The chemical problem at this site was how to cover exposed aromatic and aliphatic side chains while satisfying the polar and charged groups scattered among them. The target was a rhodanese-like domain-containing protein from a Saprospiraceae bacterium, and the binder was a 77-residue minibinder. All structures and outcomes here were computed, and none was checked by experiment.

Target sequence: MFVRTFFYFLMAISLAFGFTQCSGQSKPVNVTELLAKKPGILIDVRTNDEWNSGHRPEALHYDWNSGDFQRATLKLDKSKTYYLYCAAGVRAGKAADYMKSMGFKNVVNLGGYSDLR

Starting binder: QRKKIKKAFEKLKKYLKAEGLEEDLDEVKKVYDKLYKDPSKKNKEDMFNVLVKVEQKHSGNPKLNQYFHAFIKVLDQ

Predicted complex (target, then binder):
């Protein structure tokens, strides 16, 4: 009884790990380790002012609010892995949903810049 | 070309009407009419900006995202 329920939790975690959907990471993300383990393209979707105040050195910058991100997706390779972050995770979530509706295979919302190490 | 731009607009118009988004449609149409008359770089950028404004209002709508994406793709050509 309890072993079967616990097994379903472990299987759910494994399935979430196999999908590119970001479903609520509860702890800080080590970007260097993540990129080493599963290479991908890191994108900061924040404004110019936020970017200029500090950003991941590994990141490309495409502002979601201005539409720069949406325009950039016209040229991005849909088969690659993309890791998105913003200030709090909301814009990165919207950007990830946008990419998924356009057929991008592997898109992960990393949440907020302050959650990245 | 104008033909592709018109087709993209008509698809978006049909969707906005069906969803009852008449204020958004009026705003988009005003910019579209200028673009259709003169597909200059400036009028294409104005069209892109109004499309972004509408997309931002209704973010997370997959069908709107598809119509928006198809339209900006045509503008980029």
């Amino acid at each position: 009884m309890f072993v079967r329920t616990f097994f379903y939790f472990l299987m759910a975690i494994s399935l979430a790990f196999g999908f590119t959907q970001c479903s609520g990471q509860s702890k800080p993300v080590n970007v260097t380790e993540l990129l080493a383990k599963k290479p991908g393209i890191l994108i900061d979707v924040r404004t110019n002012d936020e970017w200029n105040s500090g950003h991941r050195p590994e990141a490309l910058h495409y502002d979601w609010n201005s539409g720069d991100f949406q325009r950039a997706t016209l040229k991005l390779d849909k088969s690659k892995t993309y890791y998105l972050y913003c200030a709090a995770g909301v814009r990165a979530g919207k950007a990830a949903d946008y990419m998924k509706s356009m057929g991008f295979k592997n898109v992960v919302n990393l949440g907020g810049y302050s959650d990245l190490r | 070309q104008r033909k592709k731009i018109k087709k993209a607009f008509e698809k978006l118009k049909k969707y906005l009407k069906a969803e009852g988004l008449e204020e958004d449609l009026d705003e988009v149409k005003k910019v579209y009419d200028k673009l259709y008359k003169d597909p200059s770089k400036k009028n294409k950028e104005d069209m892109f900006n109004v499309l972004v404004k509408v997309e931002q209002k209704h973010s997370g709508n997959p069908k709107l995202n598809q119509y928006f994406h198809a339209f900006i793709k045509v503008l980029d050509q």

The binder's third and fourth helices faced a target loop, Trp64 to Gly67, and helical stretches spanning Gln70 to Leu74 and Lys94 to Met102. Each variant was compared with the template, meaning the best design up to that point.

## Glutamate 55 to lysine

Binder Glu55, in the third helix, lay against target Trp64 and hydrogen-bonded to Gln70. Predicted binding was greatly diminished by lysine, and the template stood. The variant could not be placed reliably on the target. A long, positive side chain may have been unwelcome on a surface that already carried target Lys94.

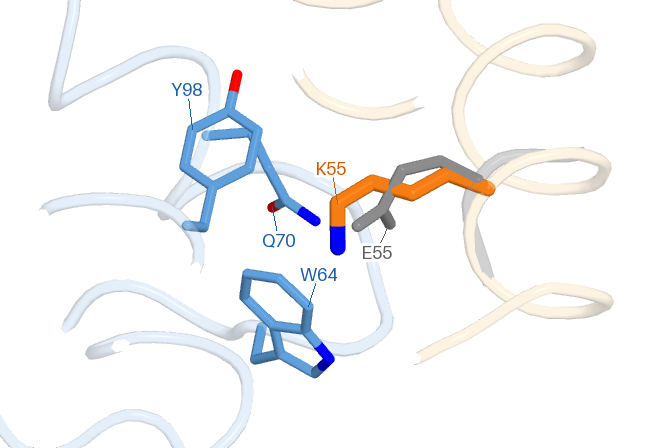
Glutamate 55 to lysine, overlaid on the earlier pose near Trp64, Gln70 and Tyr98, with the old side chain gray, the new one orange and target residues blue. Only one of the repeated predictions is pictured each time, with dashes for its possible hydrogen bonds; the discussion ignores those that don't recur across predictions.

## Glutamine 56 to aspartate

Next along the helix, Gln56 rested on target Trp64 and hydrogen-bonded to it, including its backbone. With aspartate, the binder was expected to bind about as tightly, so the substitution was not kept. Asp56 retained a hydrogen bond to Trp64 and formed a salt bridge with target Lys94. Binder Asn65 and Gln66 reached target Ser101, but binder Phe68 and Ile72 lost packing, so gains and losses may have cancelled.

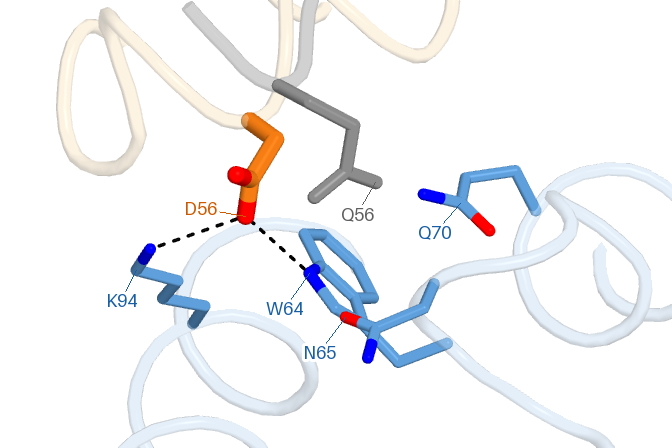
Glutamine 56 to aspartate, with target Trp64, Asn65, Gln70 and Lys94.

## Isoleucine 72 to phenylalanine

Binder Ile72, in the fourth helix, touched target Gln70 and Leu74. Phenylalanine seemed to leave predicted affinity lower and was dropped. The ring reached only Leu74, while binder Phe68 and His69 came away from target Tyr98. In this template, the extra bulk probably disturbed its neighbours.

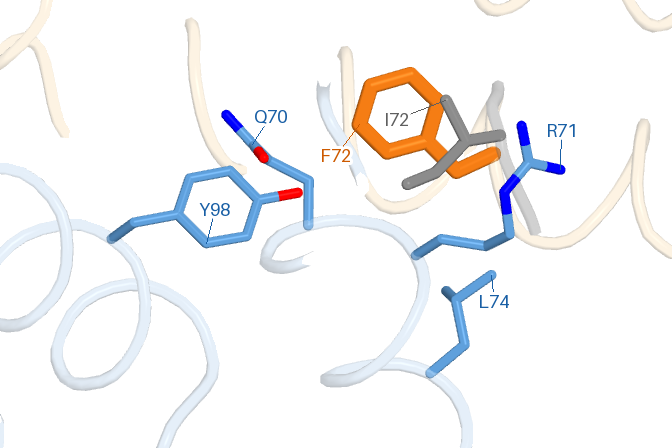
Isoleucine 72 to phenylalanine, with target Gln70, Arg71, Leu74 and Tyr98.

## Serine 59 to valine

Ser59, in the loop between these binder helices, leaned on target Lys94. Modelled binding was diminished by valine, so serine stayed. Val59 still touched Lys94, but binder Gln56 shifted from the target's Trp64 side chain toward the Asn65 backbone, and binder His69 lost its packing on Tyr98. A branched, nonpolar residue may have altered the loop's shape.

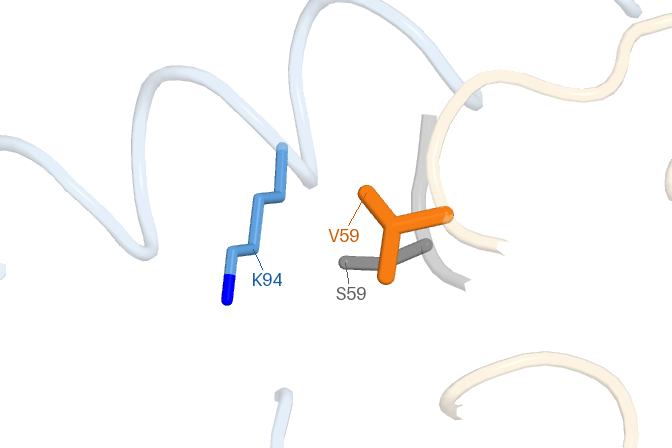
Serine 59 to valine, beside target Lys94.

## Glutamate 55 to asparagine

Binder Glu55 still held its contacts with target Trp64 and Gln70. With asparagine, the binder was expected to bind more tightly, and this variant became the template. Asn55 settled against target Tyr98 instead. Binder Asn65 and Gln66 engaged target Ser101, although binder Phe68 lost its contacts. Taken with the lysine result, this suggested that a short, neutral side chain fitted here better than a long one of either charge.

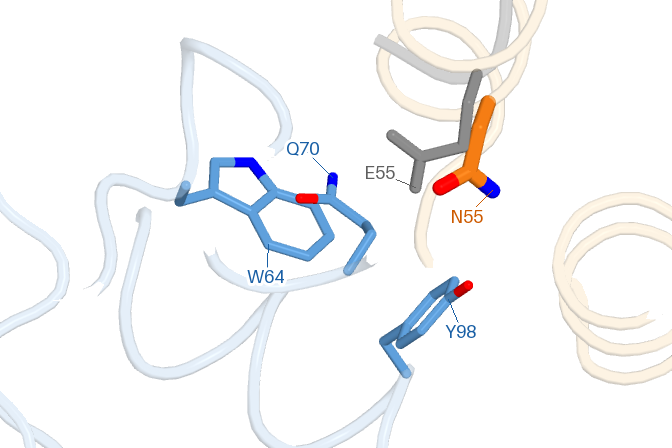
Glutamate 55 to asparagine, with target Trp64, Gln70 and Tyr98.

## Aspartate 76 to glutamate

Near the binder's C-terminus, Asp76 sat against target Leu74. Glutamate appeared to leave predicted affinity about where it was and was not adopted. The longer side chain kept Leu74 and added packing and a salt bridge with target Arg71. Ion pairs at an exposed edge compete with water, which could explain the lack of benefit.

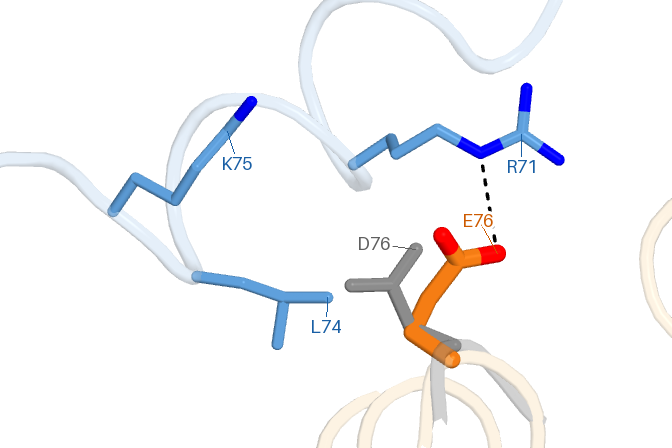
Aspartate 76 to glutamate, with target Arg71, Leu74 and Lys75.

## Glutamine 56 to aspartate, alongside Asn55

In the current template, binder Gln56 lay on target Trp64 and hydrogen-bonded to the backbone of target Trp64 and Asn65. Predicted binding was enhanced by aspartate, which was carried forward with Asn55. Asp56 hydrogen-bonded to Trp64 and formed both packing and a salt bridge with target Lys94, while binder Asn55 gained a hydrogen bond to target Gln70.

The same substitution had been neutral beside Glu55. Perhaps adjacent carboxylates had repelled each other, or the Phe68 packing lost on that occasion had by now already been given up.

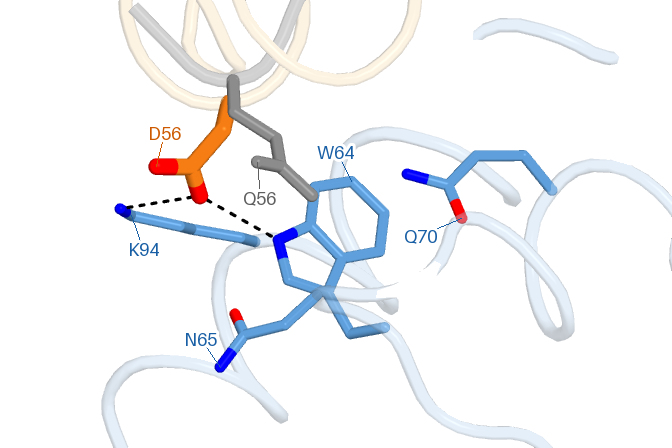
Glutamine 56 to aspartate in the Asn55 template, with target Trp64, Asn65, Gln70 and Lys94.

## Isoleucine 72 to phenylalanine, revisited

Binder Ile72 now only grazed target Gln70, Leu74 and Tyr98. With phenylalanine, the binder was expected to bind about as tightly, and isoleucine was retained. The ring packed against all of these residues. The adjusted interface apparently had room for bulk that had been costly earlier, but filling it brought no advantage.

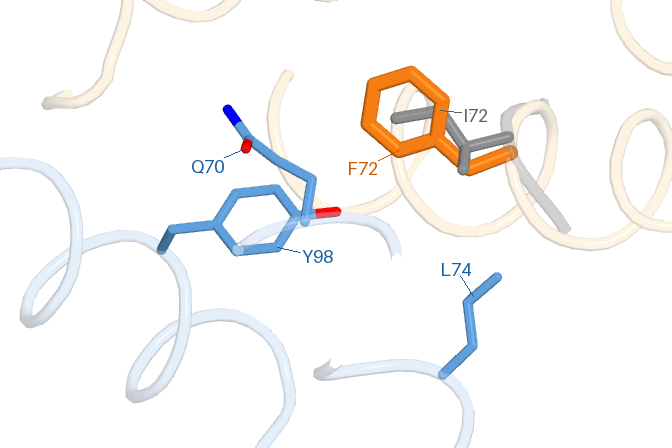
Isoleucine 72 to phenylalanine, with target Gln70, Leu74 and Tyr98.

## Valine 52 to alanine

Binder Val52, in the third helix, covered target Gly67. Alanine left predicted affinity far lower and was rejected. No dependable binding pose emerged. Glycine has no side chain, so a partner can approach its backbone closely, and alanine was probably too small to fill that space.

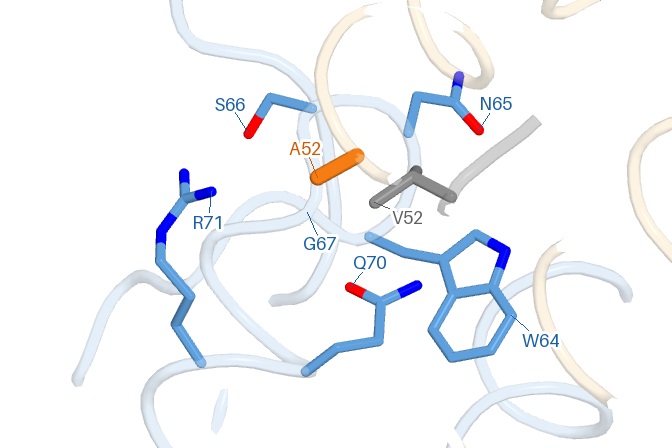
Valine 52 to alanine, with target Trp64, Asn65, Ser66, Gly67, Gln70 and Arg71.

## Valine 52 to leucine

The same contact between binder Val52 and target Gly67 was tested with a larger residue. Computed binding was diminished by leucine, though less severely than by alanine, and valine remained. Leu52 spread onto target Ser66 and Gln70 as well. However, binder Asn55 lost its hold on target Gln70 and Tyr98, and binder Asp76 lost a salt bridge that it made with Arg71 in this template. The spot seemed to be sized for valine.

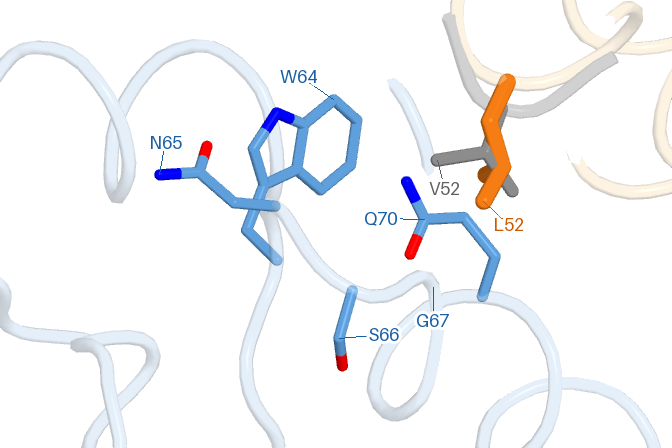
Valine 52 to leucine, with target Trp64, Asn65, Ser66, Gly67 and Gln70.

## Aspartate 76 to glutamate, revisited

Binder Asp76 now paired with target Arg71 as well as touching Leu74. With glutamate, the binder was again expected to bind about as tightly, so the template was unchanged. Glu76 preserved both interactions and added packing on Arg71. Either acid evidently served at this edge.

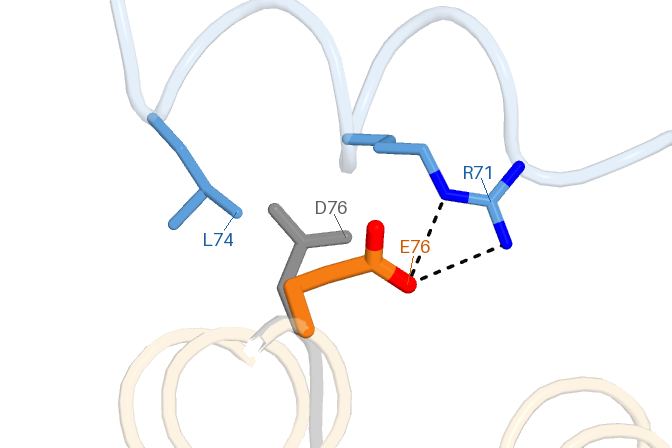
Aspartate 76 to glutamate, with target Arg71 and Leu74.

## Asparagine 49 to arginine

Asn49, in the binder's third helix, had no consistent contact with the target. Arginine seemed to leave predicted affinity much as it was and was not kept. It found no lasting partner either, which likely explained the indifference.

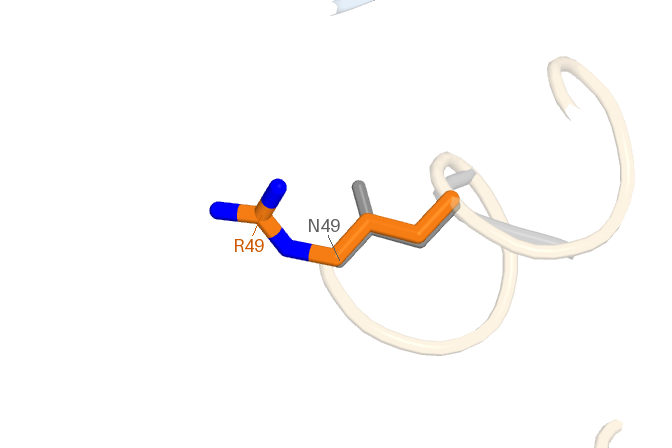
Asparagine 49 to arginine, with no target residue near enough to show.

## Glutamine 66 to arginine

Early in the fourth helix, binder Gln66 hydrogen-bonded to the backbone of target Ser101 and touched Met102. Modelled binding was essentially unaffected by arginine, and glutamine stayed. Arg66 gave up the hydrogen bond but lay against both residues, so its long aliphatic stem may have compensated.

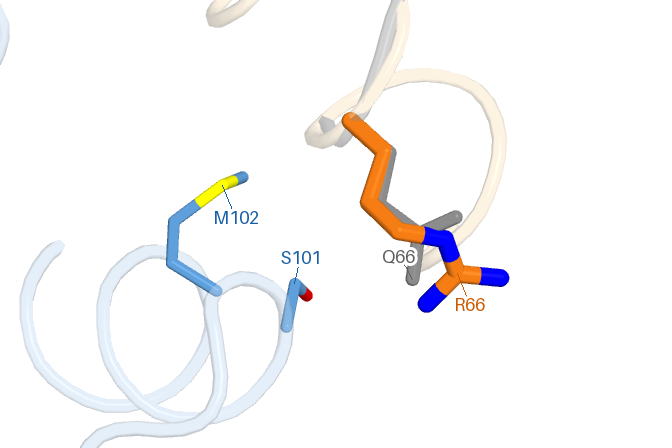
Glutamine 66 to arginine, with target Ser101 and Met102.

## Alanine 70 to proline

Binder Ala70 sat within the fourth helix without steadily touching the target. With proline, the binder was expected to bind far less tightly, and the variant was discarded. Pro70 made no regular contact either, yet binder Asn55 lost its hydrogen bond to target Gln70 and binder Gln66 left Met102. Proline lacks the backbone NH that a helix needs, so it probably distorted the binding face.

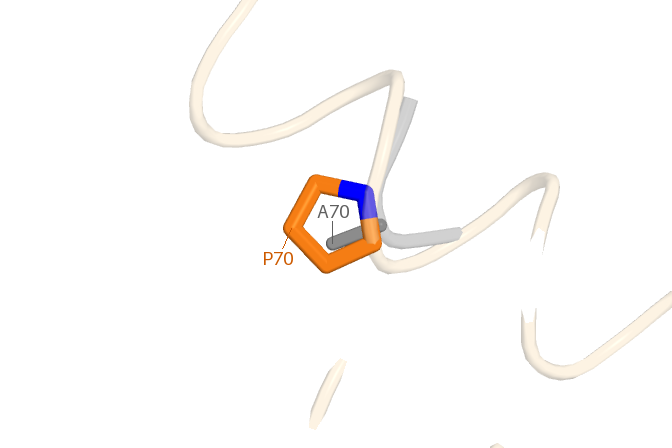
Alanine 70 to proline, with no target residue within drawing range.

## Lysine 73 to alanine

One turn further on, binder Lys73 rested against target Leu74. Alanine appeared to leave predicted affinity roughly unchanged and was not adopted. Ala73 only brushed Leu74, suggesting that the lysine's packing had contributed little.

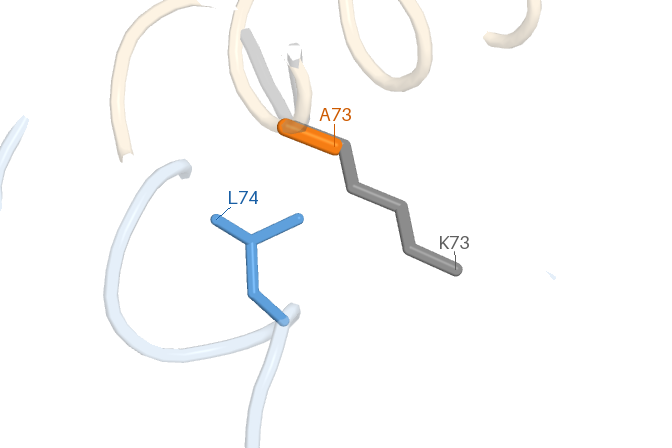
Lysine 73 to alanine, beside target Leu74.

## Glutamate 45 to tyrosine

Binder Glu45, in the third helix, formed a salt bridge with target Arg71. Predicted binding was greatly diminished by tyrosine, so glutamate was retained. The variant had no trustworthy pose. Losing the charge pair was a plausible cause, although the ring's bulk could also have contributed.

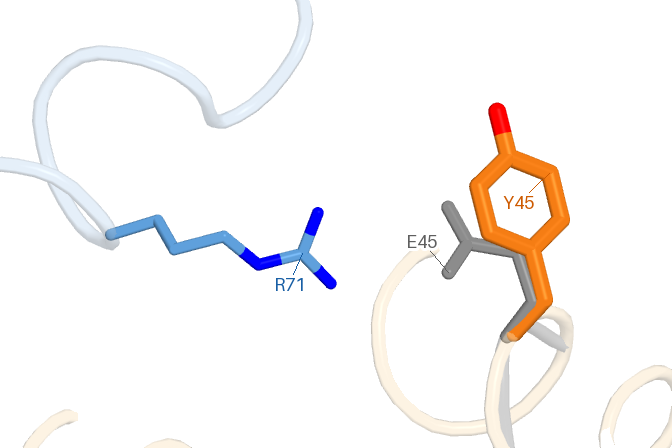
Glutamate 45 to tyrosine, overlaid on the earlier pose beside target Arg71.

## What the predictions favored

The best design combined glutamate 55 to asparagine with glutamine 56 to aspartate. It was predicted to bind far better than the starting design, with a confidently modelled interface.

Final binder: QRKKIKKAFEKLKKYLKAEGLEEDLDEVKKVYDKLYKDPSKKNKEDMFNVLVKVNDKHSGNPKLNQYFHAFIKVLDQ

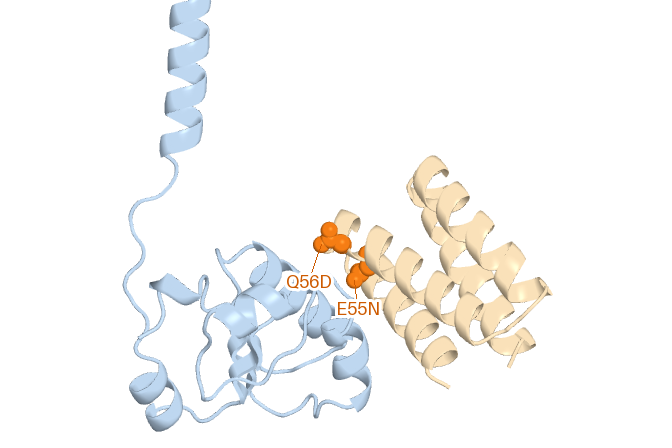
The final complex, with the target pale blue, the binder pale orange and the side chains that differ from the start as orange spheres.

The predictions placed the greatest demands on the binder's third helix. They favored an acid at 45 facing target Arg71 and a valine-sized hydrophobe at 52 over Gly67. They also favored a short, neutral amide at 55 by target Gln70 and Tyr98 and, with that in place, aspartate at 56 by Trp64 and Lys94. Small, polar serine suited loop position 59.

Binder Phe48 covered target Gly67 and Arg71, while binder Asn65 and His69 packed and hydrogen-bonded around target Tyr98 and Ser101, though none was tested by substitution. Binder positions 49, 66, 73 and 76 tolerated the changes tried, and 72 accepted a ring only in the later template.

The predictions argued against tyrosine at 45, shrinking or enlarging 52, lysine at 55, valine at 59 and proline within the fourth helix. Extra contacts alone did not reliably improve modelled binding, particularly when neighbouring residues lost theirs.